Mutations in a nanobody designed against an orphan protein from Pseudoalteromonas

The target is an orphan protein from Pseudoalteromonas, possibly a single domain of it: MRILIVAAVIIAAYLGYQHFDNQTRQNAFNTLLETIDVQPINQFELKQSLNTQVEARCQAIGTDETNLEKMEECLNLIHTYQDECELQIFRLAPVEFDNGSEAIDYGKRYQKCVLSNQFAYLVDTKTI

The starting nanobody, numbered sequentially along its chain, is: EVQLVESGGGLVQAGGSLRLSCVASGITYDLLVMAWYRQPPGNERDWVATIAFEHTEYADSVKGRFTVSRDNAKNTLYLQMNSLEPEDTATYYCWDIIYDIWGQGTLVTVSS

The predicted pose of the binder on its target:
């Protein structure tokens, strides 16, 4: 009884942390995109923000416990294709982004590259 | 200007085979994540197959009968269709998922 209660509390705390952490990463990324035209971002920081964002979108699948397998599948795609997608999508990208529309285009291409058709529904065409 | 052009469609009897091609022209990038969709007469487009890098995925209705492949040297995506059934009758489209570019389609008709 007490062991099961402690385990349930630990699981609930972990899920709560995952949800809060995902929201924080998504909010930071959206704020970054809103300020690009005023405060340019280098290619490295954009890539880091995009990786954080796609991971957060995969993690959000697992807030429904019946979808934990799909969440892990999504995360595995990112891990598997991250390096190749960064190389291919950003091959001719500028060193620094000072145009928000251009940064959004590259972000959408990258996210579609790592998530494939199976999880493409996670890429919002109006926001990244 | 980037274009995707499908070919290889036609009339075939049930149990037959066809190989569809999708040739990309005007591109300066690799075909990394591509898909085949089909639109049966009077219906919406249905997903058929995806190729992402070295991974392939198939709709349940075509698993074991269809094979998607890619030849990067020719900028060409293929769909090998075997054991065709009348329910496979549709216009087949290729789609570049990353850049959101569709081909014009090629009609496949499978007769009884």
């Amino acid at each position: 009884m007490r062991i099961l209660i402690v385990a349930a509390v630990i699981i609930a705390a972990y899920l709560g942390y995952q949800h809060f952490d995902n929201q924080t990463r998504q909010n930071a990324f959206n704020t970054l995109l809103e300020t690009i035209d005023v405060q340019p971002i280098n290619q490295f920081e954009l890539k880091q923000s995009l990786n954080t964002q796609v991971e957060a979108r995969c993690q959000a699948i697992g807030t429904d416990e019946t979808n934990l397998e799909k969440m892990e599948e999504c995360l595995n795609l990112i891990h598997t294709y991250q390096d190749e997608c960064e190389l291919q999508i950003f091959r001719l990208a500028p060193v620094e982004f000072d145009n928000g529309s251009e940064a959004i285009d590259y972000g959408k291409r990258y996210q579609k590259c790592v998530l494939s058709n199976q999880f493409a529904y996670l890429v919002d065409t109006k926001t990244i | 200007e980037v274009q995707l052009v499908e070919s290889g469609g036609g009339l075939v009897q049930a149990g037959g085979s066809l190989r569809l091609s999708c040739v990309a022209s005007g591109i300066t990038y690799d075909l990394l994540v591509m898909a085949w969709y089909r639109q049966p007469p009077g219906n919406e487009r249905d997903w058929v197959a995806t190729i992402a890098f070295e991974h392939t995925e198939y709709a349940d209705s075509v698993k074991g009968r269809f094979t998607v492949s890619r030849d990067n040297a020719k900028n060409t995506l293929y769909l090998q269709m075997n054991s065709l059934e009348p329910e496979d009758t549709a216009t087949y489209y290729c789609w570049d998922i990353i850049y959101d570019i569709w081909g014009q389609g090629t009609l496949v008709t499978v007769s009884s």

All structures and changes in binding described here are computed predictions, not measurements.

The first design combines Phe53 to Gln in CDR2 with Ile97 to Gln and Ile98 to Trp in CDR3, and the set is predicted to be harmful. In the starting design, Phe53 rests against target Tyr81, Glu84, Cys85 and Cys113, Ile97 against target Asn117, and Ile98 against target Ile89, Arg109 and Cys113. The mutant has no reliable placement on the target. Making two nonpolar side chains polar while enlarging a third may spoil the fit, but their effects cannot be separated.

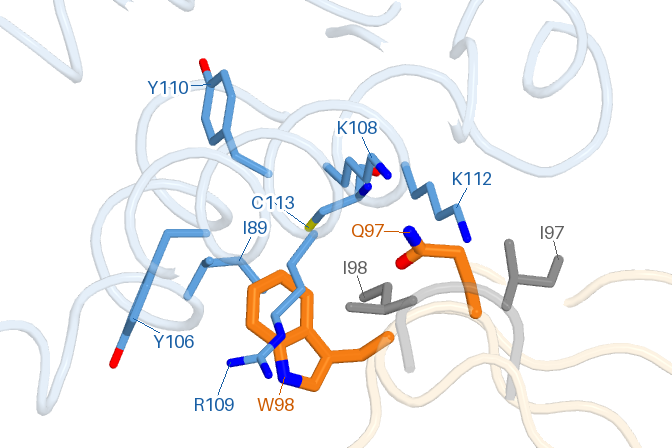
Ile98 to Trp and Ile97 to Gln, overlaid on the earlier pose near target Ile89, Arg109 and Cys113, with old side chains gray, new ones orange and target residues blue. In every panel, a dashed line is a polar contact in that particular model; the text follows the consensus of the predictions, so the two can differ.

Ile97 to Leu, made alone on the starting design, is also predicted to be harmful. The isoleucine lies against Asn117 in a target loop, whereas the leucine version cannot be docked with confidence. The two side chains match in size and are both nonpolar, so the position of the branch may matter.

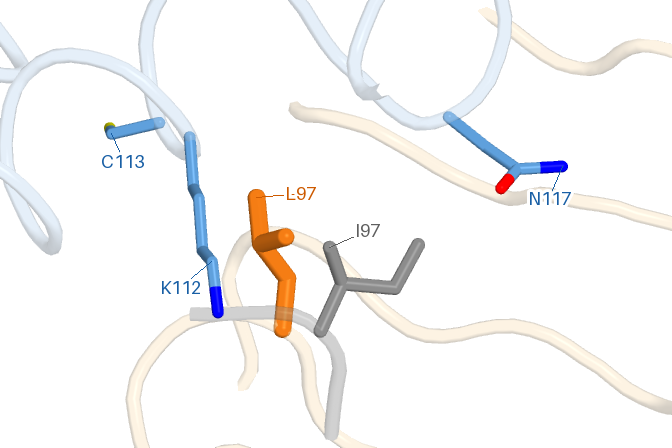
Ile97 to Leu, overlaid on the earlier pose, with target Lys112, Cys113 and Asn117.

Changing Trp95 to Ser at the base of CDR3 is predicted to be harmless, though it brings no gain. The tryptophan only grazes target Asn117, and the serine makes no lasting contact. The large ring apparently contributes little in this pose, and the starting design remains the best so far.

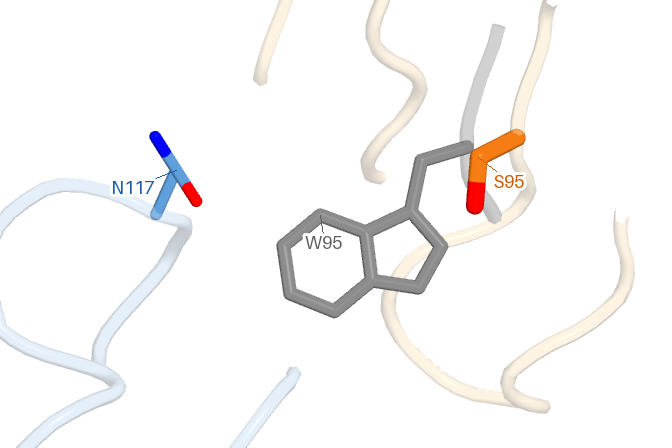
Trp95 to Ser, with target Asn117.

For Tyr99 to Phe in CDR3, the predicted effect is harmful. Tyr99 lies against Arg109 on a target helix, and with phenylalanine the complex becomes uncertain. Only a hydroxyl is removed, which suggests that a polar tip suits this position, although no hydrogen bond from it is seen.

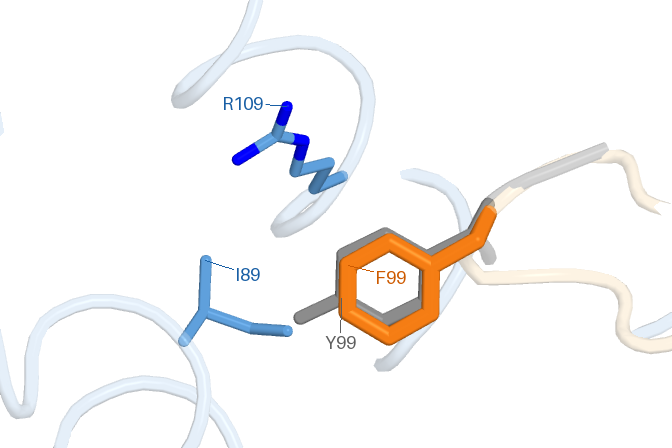
Tyr99 to Phe, overlaid on the earlier pose, with target Ile89 and Arg109.

The neighboring mutation, Asp100 to Tyr, is predicted to be harmful too. Asp100 has only marginal contact with target Lys112, yet its replacement leaves no dependable pose. A negative charge near that lysine may be worth more than the light contact implies.

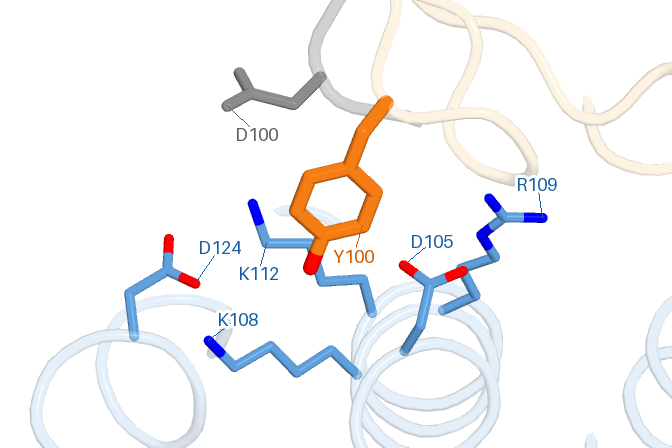
Asp100 to Tyr, with target Lys108, Arg109 and Lys112.

With Ile97 to Ser, the prediction is again harmful. The small polar side chain replaces one that leans on target Asn117, and no convincing complex results. Since leucine also fares poorly, the position seems to depend on the particular shape of isoleucine.

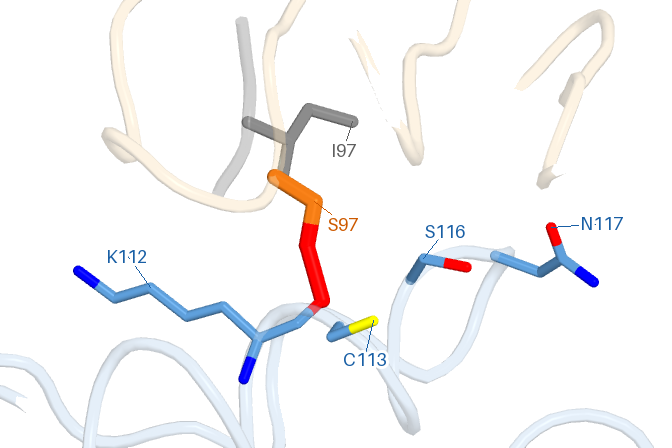
Ile97 to Ser, with target Lys112, Cys113, Ser116 and Asn117.

Val33 to Lys in CDR1 is predicted to be helpful. The valine merely brushes target Cys113 and Ser116. The lysine lies along Cys113 and forms hydrogen bonds with the backbone of target Lys112, Cys113 and Leu115, where a helix gives way to a loop. Helix ends expose carbonyl oxygens, and a long side chain with a positive tip is well suited to reach them, which probably explains the gain.

Elsewhere, binder Thr28 picks up target Leu92, and binder Asp30 gains a backbone hydrogen bond with target Gln88. Binder Phe53, Ile97 and Ile98 give up their contacts with target Cys113, Asn117 and Ile89, respectively. This becomes the best design so far, and Lys33 is carried forward.

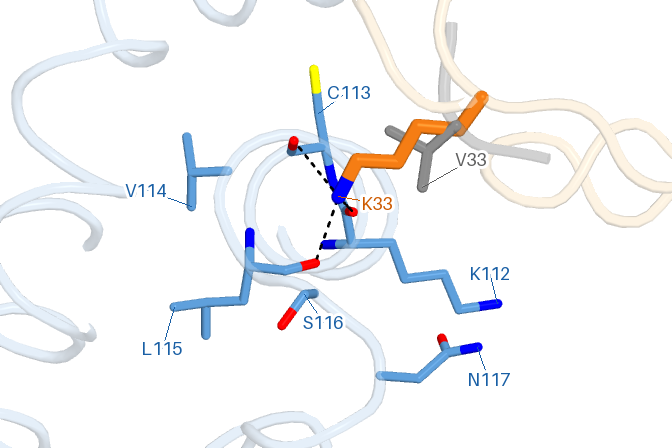
Val33 to Lys, with the target stretch from Lys112 to Asn117.

On this background, Asp100 to Lys is predicted to be very harmful. The aspartate still only skims target Lys112, and the mutant finds no reliable pose. Repulsion between the two lysines is a likely cause, consistent with the earlier cost of removing this negative charge.

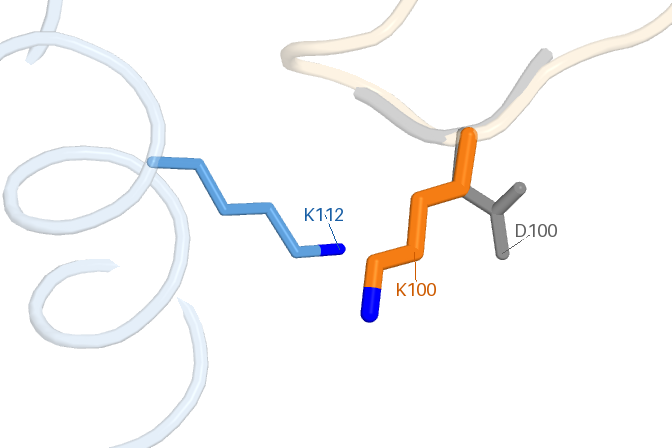
Asp100 to Lys, overlaid on the earlier pose, with target Lys112.

Tyr99 to Asp is predicted to be harmful. The aspartate trades the tyrosine's packing against target Arg109 for a salt bridge with it, and binder Phe53 regains target Cys113. These contacts do not explain the decline, although an exposed salt bridge from a short side chain may not make up for the ring.

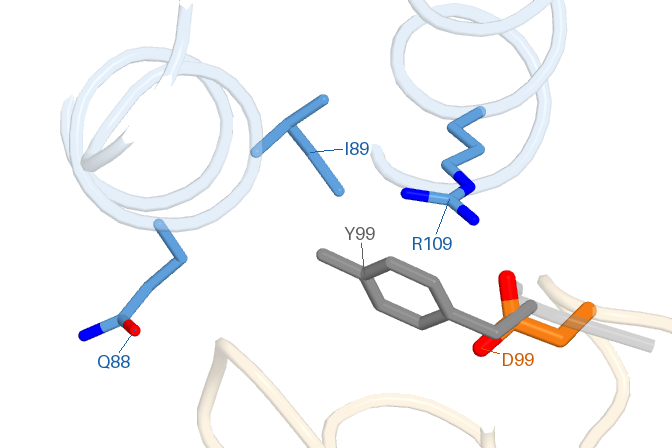
Tyr99 to Asp, with target Gln88, Ile89 and Arg109.

A harmful effect is likewise predicted for Ile98 to Asp. The isoleucine sits against target Arg109 and Cys113, while the aspartate makes a salt bridge and a backbone hydrogen bond with Arg109. The nanobody shifts, bringing its Lys33 to target Ser116 and its framework Trp47 to target Asn117, but separating its Thr28 and Asp30 from target Arg91, Leu92 and Gln88. The new polar bonds seem not to repay the lost nonpolar and CDR1 contacts.

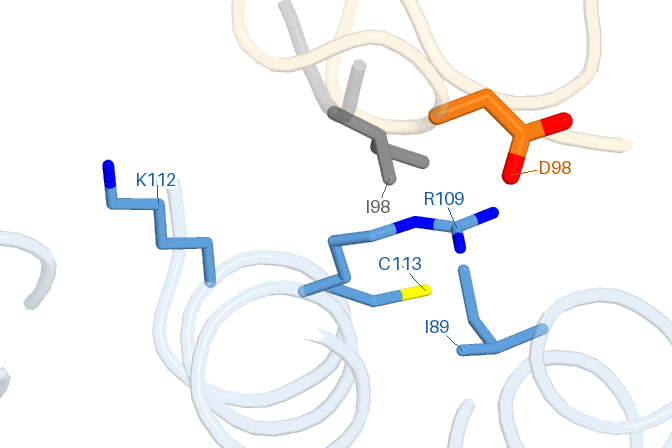
Ile98 to Asp, with target Ile89, Arg109, Lys112 and Cys113.

Together, Thr28 to Met, Ile98 to Asp and Tyr99 to Asp are predicted to be highly harmful. In the best design so far, Thr28 in CDR1 has a backbone hydrogen bond with target Arg91 and touches target Leu92, while both CDR3 residues meet target Arg109. The mutant cannot be placed with confidence. Each aspartate is unfavorable alone, and the methionine's share is unknown.

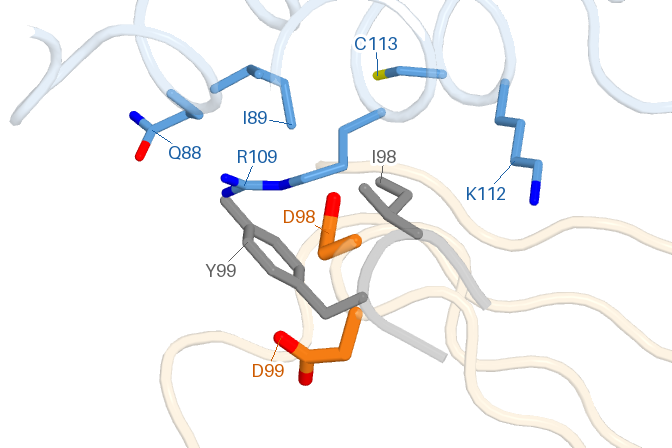
Ile98 to Asp and Tyr99 to Asp, with target Ile89, Arg109, Lys112 and Cys113.

The combination of Lys33 to Phe, Ile97 to Met and Ile98 to Phe is predicted to be severely harmful, and yields no credible pose. Phenylalanine cannot make the hydrogen bonds that Lys33 offers the target backbone. That is a plausible cause, but the design also replaces Ile97, now just touching target Lys112, and puts a ring where Ile98 meets target Arg109 and Cys113.

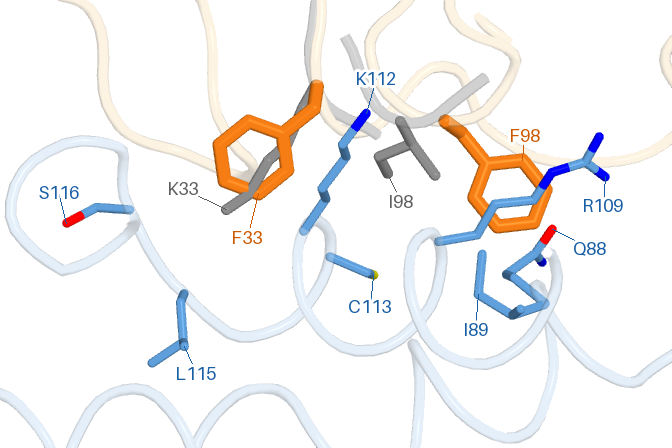
Ile98 to Phe and Lys33 to Phe, overlaid on the earlier pose, with target Arg109, Lys112, Cys113 and Leu115.

A design carrying Asp30 to Tyr, Lys33 to Trp and Ile98 to Met is also predicted to be very harmful. Asp30 previously meets target Gln88, Lys33 the target backbone around Cys113, and Ile98 target Arg109 and Cys113. No trustworthy complex emerges. An aromatic ring may be a poor substitute for the lysine's charged tip, though the other mutations could contribute.

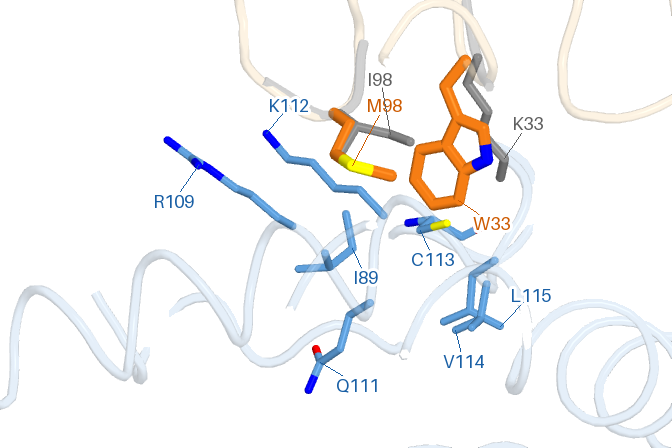
Lys33 to Trp and Ile98 to Met, overlaid on the earlier pose, with target Arg109, Lys112, Cys113 and Leu115.

Leu31 to Met in CDR1, with Ala52 to Ser and Phe53 to Val in CDR2, is predicted to be helpful. Position 31 has no steady contact before or after. Ser52, unlike the alanine, touches target Tyr81 and forms a hydrogen bond with target Glu84. Phe53 rests on Tyr81 and Glu84, whereas Val53 lies against Glu84 and target Gln88 and makes a backbone hydrogen bond with Glu84. The smaller side chain may let CDR2 approach this helix more closely.

The pose shifts, so that binder Lys33 also reaches target Tyr81 and Ser116, and binder Trp47 meets target Asn117. Binder Thr28 loses target Arg91 and Leu92, and binder Asp30 loses its backbone bond with Gln88. No mutation can be credited individually, and all three are kept in the new best design so far.

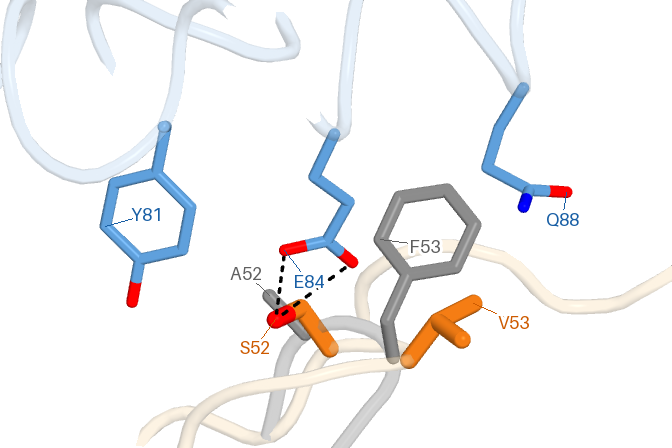
Phe53 to Val and Ala52 to Ser, with the old binder overlaid on the new pose beside target Tyr81, Glu84 and Gln88.

For Leu32 to Thr, Lys33 to Glu and Thr50 to Ile, the joint prediction is strongly harmful. Leu32 in CDR1 rests on target Gln88, Lys33 bonds with target Ser116 and the Cys113 backbone, and Thr50 in CDR2 forms a hydrogen bond with target Asn117. The mutant has no dependable pose. Glutamate would be expected to repel backbone carbonyls, and isoleucine lacks the threonine's hydroxyl, so several causes are possible.

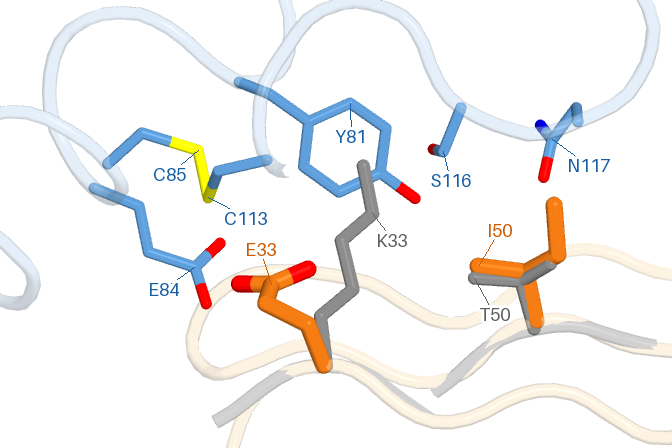
Lys33 to Glu and Thr50 to Ile, overlaid on the earlier pose, with target Tyr81, Cys113, Ser116 and Asn117.

Lys33 to Asp, Ser52 to Pro and Asp100 to Asn are together predicted to be very harmful. The nanobody adopts a different pose. Asp33 pairs with target Arg109 in place of the lysine's bonds to target Cys113 and Ser116, and Pro52 loses the serine's contacts with target Tyr81 and Glu84. Asn100 leaves target Lys112 to touch Tyr81 and bond with Ser116. The new contacts apparently belong to a poorer arrangement, for which no single mutation can be blamed.

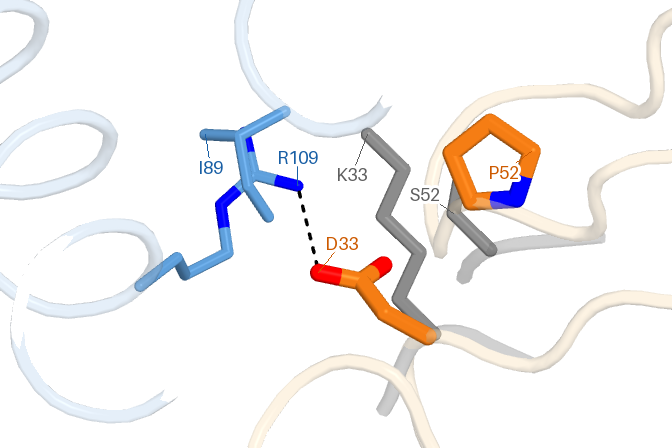
Lys33 to Asp and Ser52 to Pro, with the old binder overlaid on the new pose beside target Ile89 and Arg109.

Tyr99 to Glu is predicted to be harmless, leaving the design about level with the best so far. A salt bridge with target Arg109 replaces the ring's packing, and binder Asp30 gains a salt bridge with target Arg91. Glutamate's longer reach may explain why it is tolerated where aspartate is not, although the two are tested on different backgrounds. Tyr99 is retained.

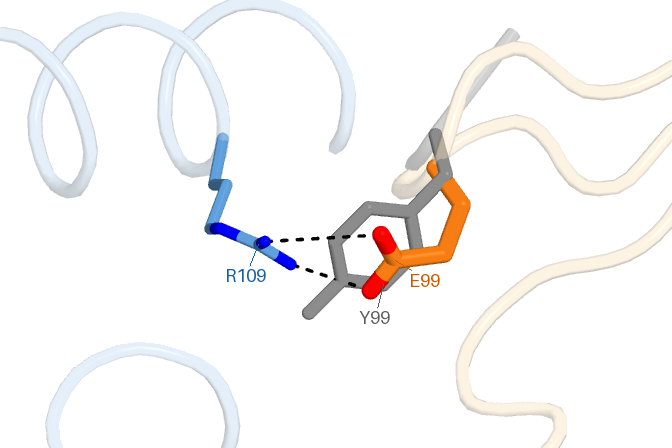
Tyr99 to Glu, with target Arg109.

In CDR2, His55 to Met is predicted to be helpful. The histidine touches target Thr80 and Tyr81 and forms a hydrogen bond with target Glu84, while the methionine keeps only Thr80. Binder Ser52 also loses its bond with Glu84, and binder Lys33 and Val53 lose packing against target Cys113 and Gln88. In exchange, binder Tyr37, Trp47 and Trp95 gain target Ala120, Gln118 and Lys112, respectively. The benefit may therefore be indirect, with a flexible side chain letting the framework settle against the target. This is now the best design so far.

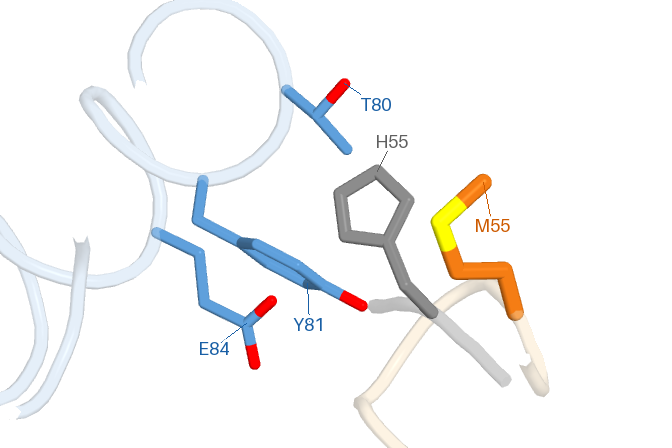
His55 to Met, with target Thr80, Tyr81 and Glu84.

Thr50 to Leu is predicted to be highly harmful. The threonine's hydrogen bond with target Asn117 gives way to packing against target Tyr81 and Ser116. Binder Tyr37, Trp95 and Ile97 gain contacts with Ser116, but Tyr37 loses target Ala120 and binder Val53 loses target Glu84. A larger nonpolar residue seems both to remove a useful bond and to disturb the surrounding fit, in keeping with the poor result for the design containing Ile50.

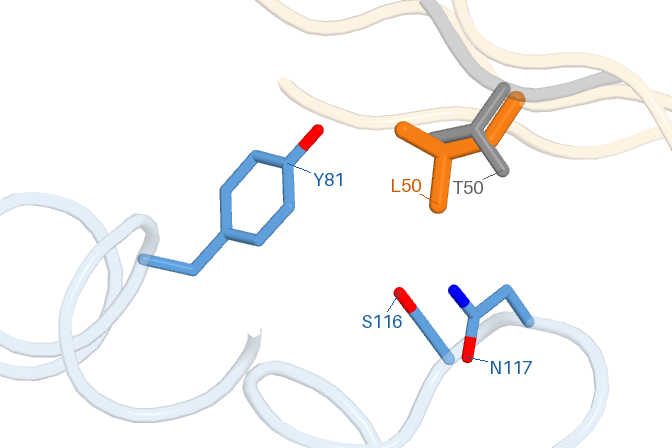
Thr50 to Leu, with target Tyr81, Ser116 and Asn117.

The best design overall carries Leu31 to Met, Val33 to Lys, Ala52 to Ser, Phe53 to Val and His55 to Met. It is predicted to bind far better than the starting nanobody, with moderate confidence in the modelled interface. Its sequence is: EVQLVESGGGLVQAGGSLRLSCVASGITYDMLKMAWYRQPPGNERDWVATISVEMTEYADSVKGRFTVSRDNAKNTLYLQMNSLEPEDTATYYCWDIIYDIWGQGTLVTVSS

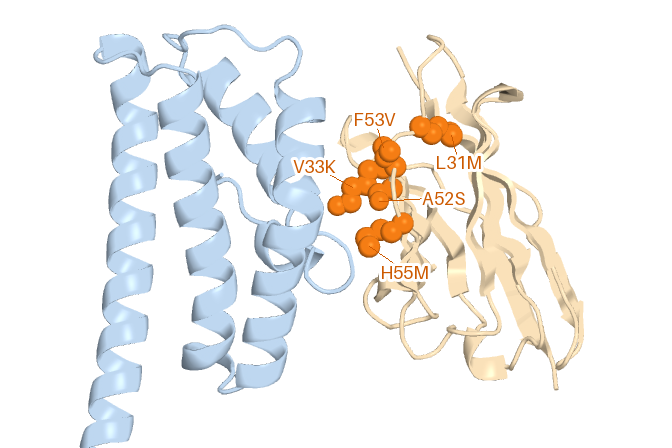
The final complex, with the target pale blue, the binder pale orange and the side chains that differ from the start as orange spheres.

The predictions favor a binder that places a long, positively charged side chain, Lys33, by the target's Cys113 backbone and Ser116. They also favor polar partners for target Asn117, supplied by the small Thr50 together with Glu57 and Tyr37, with the framework rings of Tyr37 and Trp47 covering target Asn117, Gln118 and Ala120. Along the target helix bearing Thr80, Tyr81, Glu84 and Gln88, the preferred design has Met55, Ser52 and Val53 in CDR2, the last two tested only as part of a set, and Leu32 against Gln88.

In CDR3, the predictions favor isoleucine at position 97, beside target Cys113, and at position 98, beside target Gln88, Ile89 and Arg109. Position 99 accepts tyrosine or glutamate, and position 100 appears to need its negative charge, which forms a salt bridge with target Lys112 in the final model. They disfavor designs with aromatic or acidic residues at 33, larger nonpolar residues at 50, or lysine or tyrosine at 100. Aspartate at 98 or 99 is also best avoided, as a salt bridge to target Arg109 does not by itself improve predicted binding.